# Editing a minibinder against an alphaproteobacterial transcriptional regulator

The target was a transcriptional regulator from Alphaproteobacteria.

Target sequence: MTNNLDHIDRAILRCLQGDASLSQRELAEKVGLSQNACWRRLKALNENGVLQGATARIDRAKLGLDLVVFVMLRTRHHSADWLETFRRHVLTIPEVVDFHRIGGDYDYQLKVVTEDMTSYDKVYQRLIAGVELDSVTSYFAMEAIAEGRPLPL

Starting binder sequence: GREEAKAEAKRFAKRIGRYDPDHAEFFVKQFKKFVKRNKKDFDKKVERFMRHMADSFNRQGYDVSIQ

In silico complex, binder last:
């Protein structure tokens, strides 16, 4: 269970959040463990699902993905079947990089990453296609001050 | 057309700028990219572009209705 993480486990996770390309040897040195002890802790973190693996960090601006839009949705229907279908639909849209159900005046928030408004309009049209939404409101990110910061450990 | 849309965009940016020059700069940047990219179906596409922008800014309290 995640409540059983100790200080050393947290140090491993902090290091990996900073640089997941560290070899097991490098990681062990950074946290003050033997390679075998580090390996056992990594294995346990992977097996219990705390550690989800590694991914590359990519500068979206260098790919021309310069427009971030936070889309606020209000759904008209609330049946379990409709909501399941809706959630599946949204997840077919690769430009949606975050998808949360929220409380308050809106039911969901999406983070959409695209090149520009032309690309965003295509995503918007796909989002509303075949689903009955009460409202869809776009909030354009004018500046990305911080994205994907490490989790607090 | 393009000239009418450009004139409307200039008026829209000026209205936004009264509230927040940074929002006006963002809008102008996005509009320039839009014009450069969109050669076909411009009138339909620009209408949706302006509607997206106006809806978003009006929700932030700017009085920037489009026609």

Nothing here was measured, and every structure and outcome is a computed prediction.

## The target's strand and nearby aspartates

The first trial, Ser56→Gln, was predicted to be strongly unfavorable for binding. In the starting design, Ser56 on the binder's third helix hydrogen-bonded to the backbone of target Ser138 and lay against Phe140 in the same strand. The glutamine variant could not be placed reliably on the target. A small side chain probably suited this close approach of helix to strand, and the starting design remained the current lead.

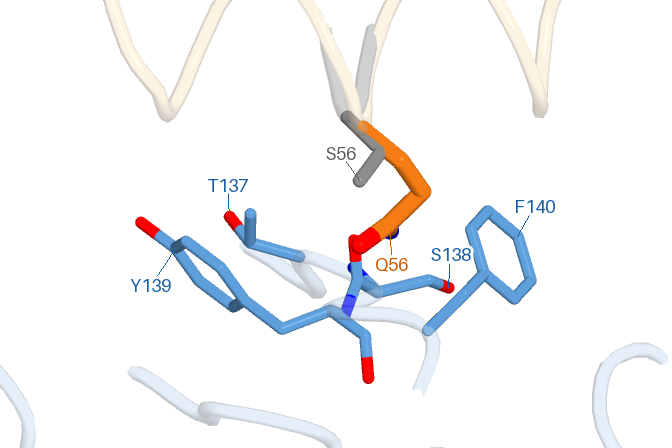
Ser56→Gln, with the variant laid onto the earlier design's pose, showing the old side chain in gray, the new one in orange and target Thr137, Ser138, Tyr139 and Phe140 in blue. These views use one predicted model apiece and draw its polar contacts as dashes; some don't hold up in repeat predictions, and the text doesn't count them.

The Lys33→His variant was modelled to be about as good a binder as the current lead. Lys33, on the binder's second helix, had formed a salt bridge with target Asp66. Histidine instead rested against target Asp116 and hydrogen-bonded to it, while binder Gln30 lost contact with target Met117. One polar interaction apparently stood in for another, and the edit was not kept.

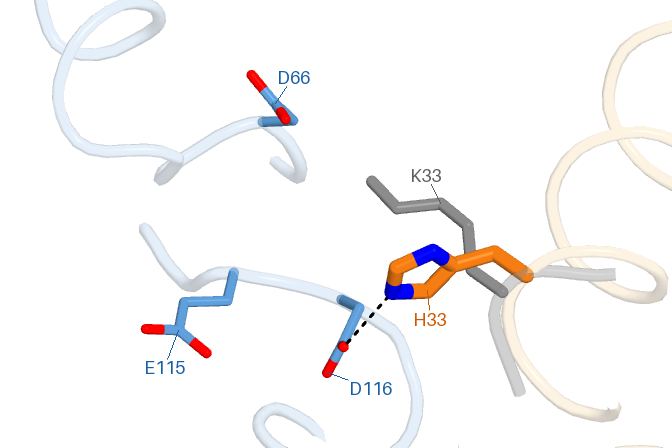
Lys33→His with target Asp66, Glu115 and Asp116.

Arg48→His + His52→Val underperformed the current lead by a wide margin in predicted binding. Both third-helix residues had engaged target Asp121, Arg48 through a salt bridge and His52 through a hydrogen bond, and His52 had also leaned on target Met117 and Tyr124. No dependable model of the new complex emerged, and the loss could not be assigned to either edit.

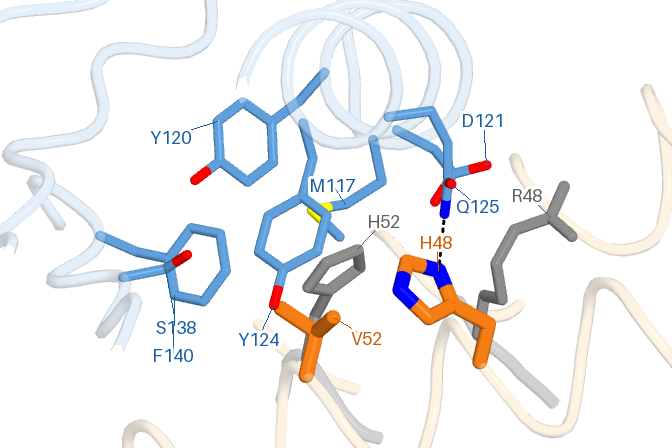
Arg48→His + His52→Val with target Met117, Tyr120, Asp121, Tyr124 and Gln125.

## The hydrophobic patch and its flanks

The binder bearing Phe26→Met + Arg59→Tyr was expected to engage the target far less tightly than the current lead. From the second helix, Phe26 had covered a hydrophobic patch of target Leu67, Phe140 and Met142. From the third, Arg59 had hydrogen-bonded to target Tyr106 and Thr137. The variant's position on the target was uncertain. A flexible methionine may have been a poor substitute for a flat ring, though the tyrosine could also have done harm.

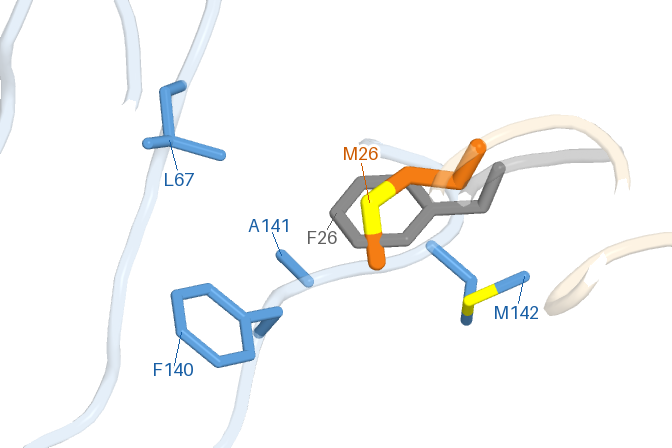
Phe26→Met with target Leu67, Phe140, Ala141 and Met142.

The computed effect of Arg48→Ile on affinity was detrimental. Isoleucine still touched Asp121 on the target's helix but could not replace the salt bridge. Farther away, binder Phe26, Gln30 and Arg37 lost their contacts with target Leu67, Met117 and Thr118, respectively. This suggested that a branched, nonpolar side chain beside the carboxylate had disturbed how the whole binder sat.

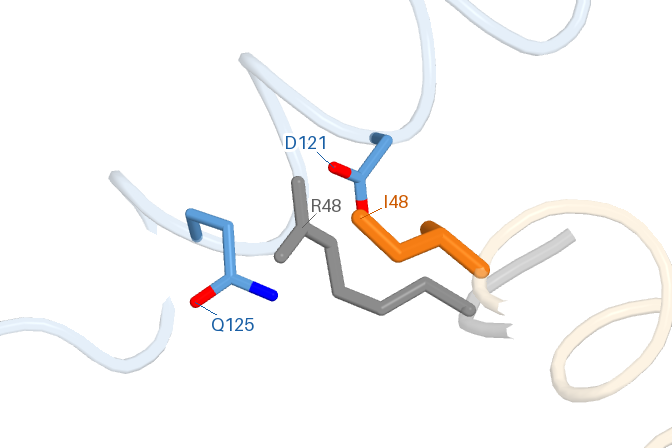
Arg48→Ile with target Asp121 and Gln125.

## The acidic loop and the polar rim

Arg37→Ala + Arg59→Leu was predicted to be unfavorable for binding. Arg37, on the binder's second helix, had formed salt bridges with Glu115 and Asp116 in a target loop, touched Thr118 and hydrogen-bonded to Ser119, despite lying near the like charge of target Lys122. Alanine could supply none of those polar bonds, a plausible cost. However, the variant had no trustworthy placement, and the two edits could not be separated.

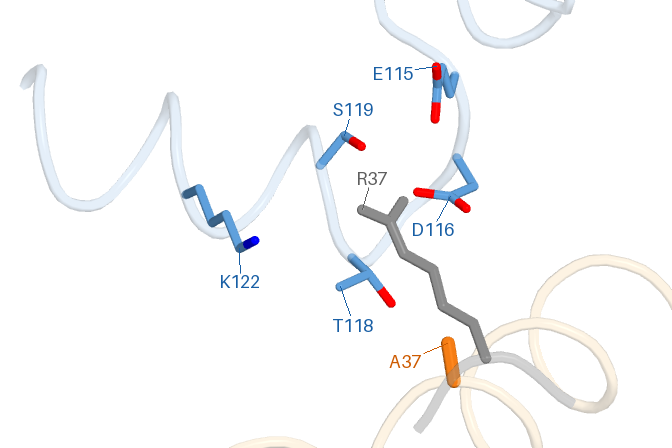
Arg37→Ala with target Glu115, Asp116, Thr118, Ser119 and Lys122.

The Gln30→Arg + Arg37→Lys variant was modelled as a worse binder than the current lead. Lys37 preserved the salt bridges to the acidic loop but lacked arginine's contacts with target Thr118 and Ser119. On the same helix, position 30 left target Met117 to hydrogen-bond with the backbone of target Asp66 and lie against Leu67, which binder Phe26 no longer touched. Either the lysine's narrower set of contacts or the rearrangement around Leu67 could have been responsible.

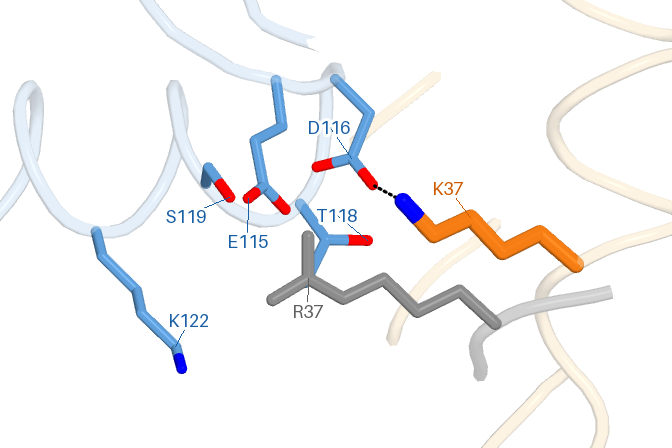
Arg37→Lys with target Glu115, Asp116, Thr118, Ser119 and Lys122.

Lys33→Asn + Asp55→Tyr fell far short of the current lead in predicted binding. Asparagine removed the charge that had paired with target Asp66, while tyrosine put a large ring on the third helix, where Asp55 had only grazed target Val136 and Thr137. Since histidine had been tolerated at position 33, crowding by the tyrosine was a reasonable suspicion. It stayed unconfirmed, as the complex could not be modelled with confidence and neither edit was tried alone.

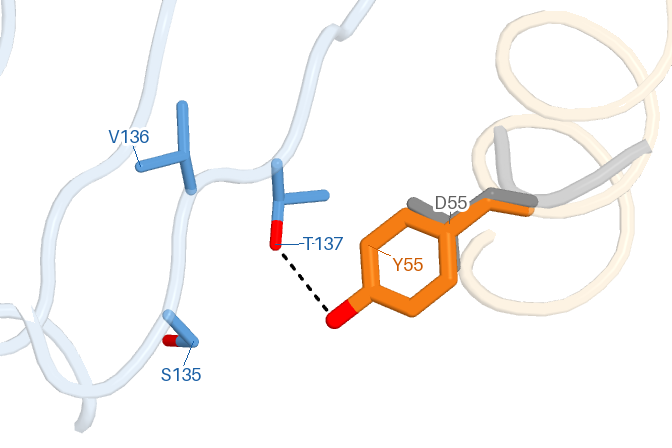
Asp55→Tyr with target Ser135, Val136 and Thr137.

The binder bearing Arg48→Ala was expected to engage the target about as tightly as the current lead, and was not carried forward. Alanine hardly reached target Asp121. Binder His52 gained a contact with target Tyr120, while binder Gln30 lost target Met117 and binder Arg37 lost part of its hold on the acidic loop. The Arg48 salt bridge therefore looked dispensable, and isoleucine's earlier penalty more likely came from its own shape or greasiness than from the missing charge.

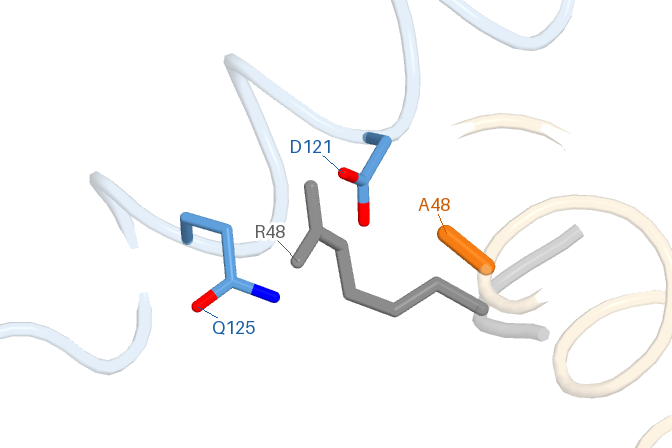
Arg48→Ala with target Asp121 and Gln125.

## The binding faces of the second and third helices

The computed effect of Phe26→Ile on affinity was severely detrimental. The phenyl ring had spanned target Leu67, Phe140 and Met142, and without it no convincing bound arrangement was found. This single edit indicated that hydrophobicity alone was insufficient here. Isoleucine, shorter and branched near the backbone, probably could not cover the same surface.

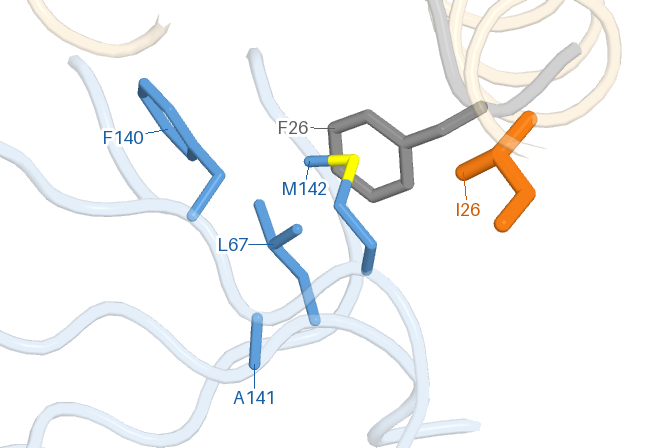
Phe26→Ile with target Leu67, Phe140, Ala141 and Met142.

Arg37→Glu was predicted to be unfavorable for binding. Reversing the charge removed the salt bridges to target Glu115 and Asp116, along with the contacts to Thr118 and Ser119, and left a carboxylate close to Asp116. Binder Lys33 gained a contact with that aspartate, evidently without making up the difference. The acidic loop appeared to matter more to this position than nearby target Lys122 did.

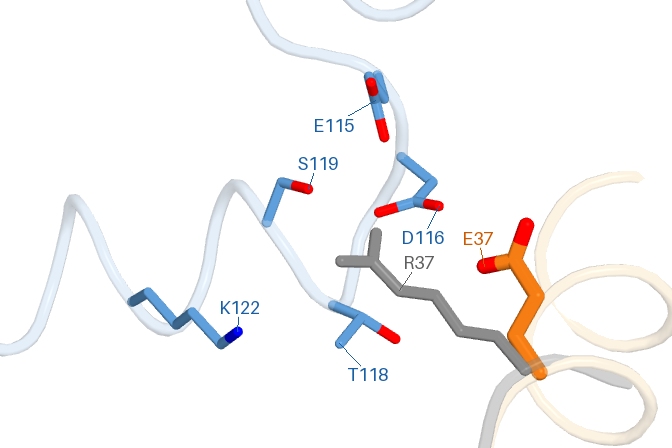
Arg37→Glu with target Glu115, Asp116, Thr118, Ser119 and Lys122.

The Arg59→Ala variant was modelled as a better binder than the current lead and took its place. Arginine's hydrogen bonds to target Tyr106 and Thr137 disappeared, and alanine merely brushed target Thr137 and Tyr139, so the contacts did not explain the gain. Perhaps ordering and desolvating a long, charged side chain had cost more than its bonds returned, or perhaps alanine steadied the third helix. Subsequent trials carried Ala59.

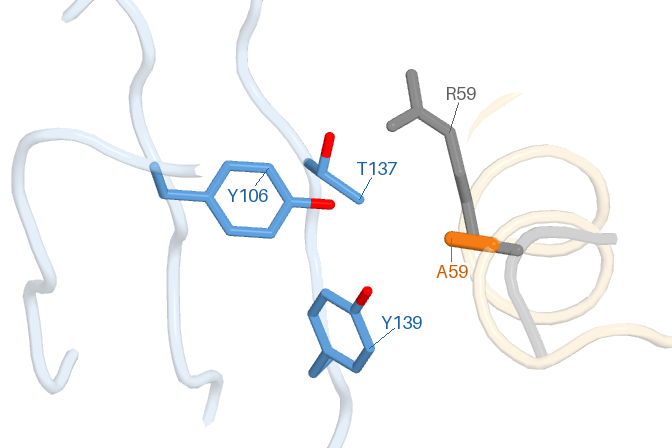
Arg59→Ala with target Tyr106, Thr137 and Tyr139.

Phe26→Tyr + Arg48→Tyr greatly underperformed the current lead in predicted binding. Tyr26 retained target Phe140 and Met142 but lost Leu67, and Tyr48 lay against target Asp121 without a salt bridge. Binder Arg37 also let go of target Glu115, Thr118 and Ser119. A hydroxyl on the hydrophobic patch and a bulky ring beside the aspartate were both possible liabilities, and the trial did not distinguish them.

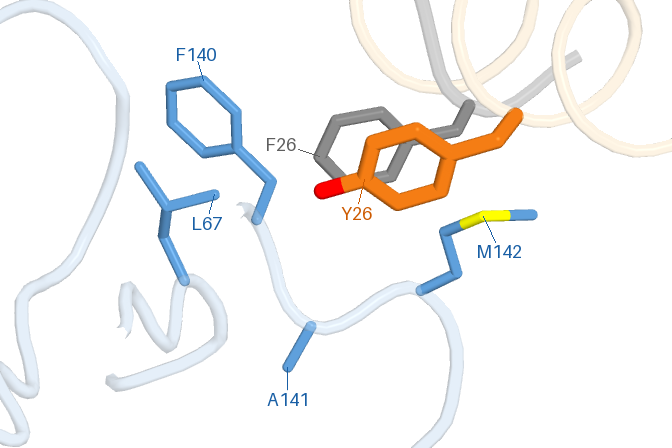
Phe26→Tyr with target Leu67, Phe140, Ala141 and Met142.

## Around target Met117 and Met142

The binder bearing His23→Gln + His52→Ile was expected to engage the target more tightly than the current lead, and both edits were carried forward. Gln23, on the second helix, touched target Met142 as histidine had. Ile52 gave up the hydrogen bond to target Asp121, kept Met117 and Tyr124, and added Tyr120.

Elsewhere, binder Gln30 gained a hydrogen bond to the backbone of target Met117, binder Phe34 closed onto that methionine, and binder Lys33 settled against target Asp116. An aliphatic side chain plausibly suited the methionine and tyrosine rings around position 52, but neither edit was isolated, so the credit belonged to the pair.

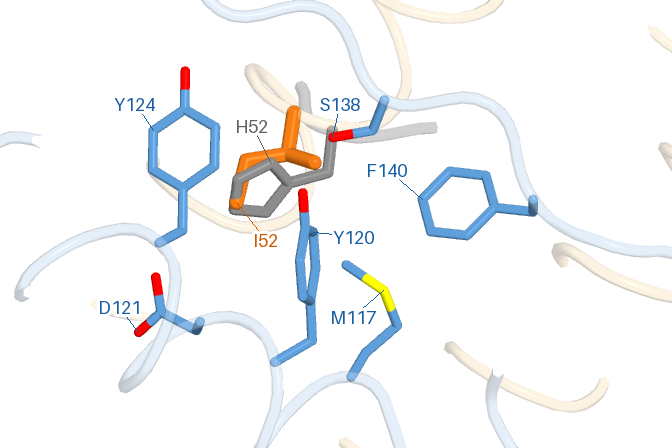
His52→Ile with target Met117, Tyr120, Asp121, Tyr124, Ser138 and Phe140.

The computed effect of Gln23→Leu on affinity was strongly detrimental. Leucine still contacted target Met142. Binder Ser56 gained some packing against target Ser138, and binder Gln30 lost its hydrogen bond to the target Met117 backbone. These modest changes did not account for so large a drop. Histidine and glutamine had both served at position 23, hinting that it favored a polar side chain despite the neighboring methionine.

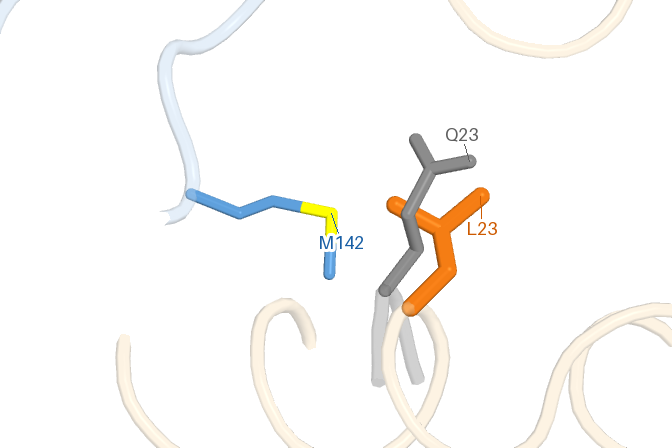
Gln23→Leu with target Met142.

Glu8→Leu + Met53→Phe was predicted to be roughly neutral for binding and was not kept. Position 8, on the binder's first helix, made no consistent target contact before or after. On the third helix, Phe53 lay against target Met117 and Phe140 as methionine had. Binder Gln30 lost its backbone hydrogen bond to the target, while binder Arg37 was no longer close to target Lys122. Position 53 seemed to accept either large hydrophobic residue, at least in this pairing.

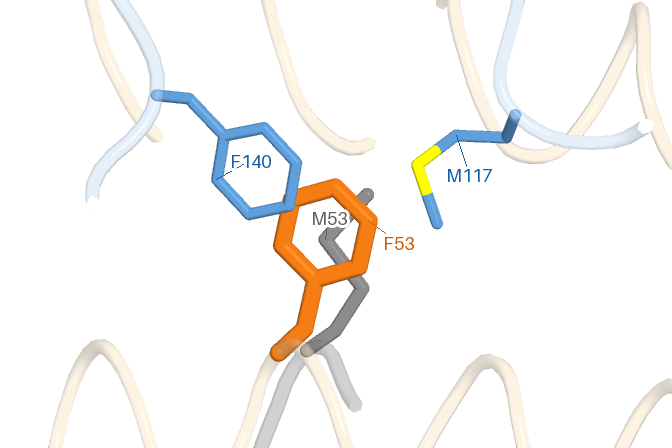
Met53→Phe with target Met117 and Phe140.

## The interface as a whole

The best design carried His23→Gln + His52→Ile + Arg59→Ala. It was predicted to bind far better than the starting design, and its interface was modelled with confidence.

Final binder sequence: GREEAKAEAKRFAKRIGRYDPDQAEFFVKQFKKFVKRNKKDFDKKVERFMRIMADSFNAQGYDVSIQ

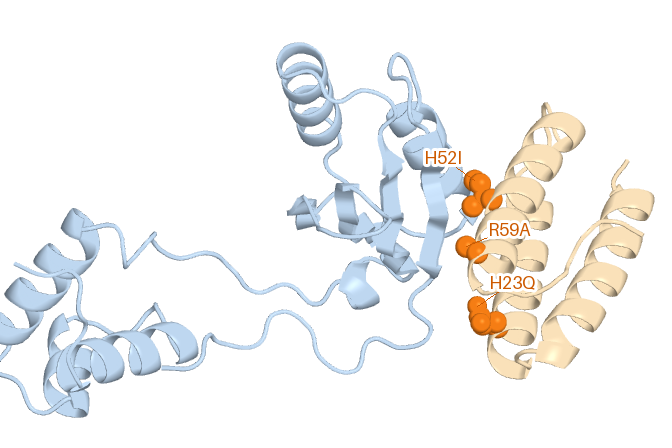
The whole final complex, with the target in pale blue, the binder in pale orange and the side chains that differ from the start as orange spheres.

The predictions favored a hydrophobic center over target Met117 and Phe140, supplied by binder Phe26, Phe34, Phe49, Ile52 and Met53. Phenylalanine was preferred at position 26, where isoleucine alone, and methionine or tyrosine in paired edits, fared much worse. Isoleucine at 52 was favored together with glutamine at 23, while position 53 appeared to accommodate methionine or phenylalanine.

Around that center, they favored arginine at binder position 37, facing target Glu115 and Asp116, and small residues along the target strand, with serine at 56 bonding to its backbone and alanine at 59. The salt bridges from binder Lys33 and Arg48 appeared expendable. The single edits to avoid, by these predictions, were those placing glutamine at 56, glutamate at 37, leucine at 23, or isoleucine at 26 or 48.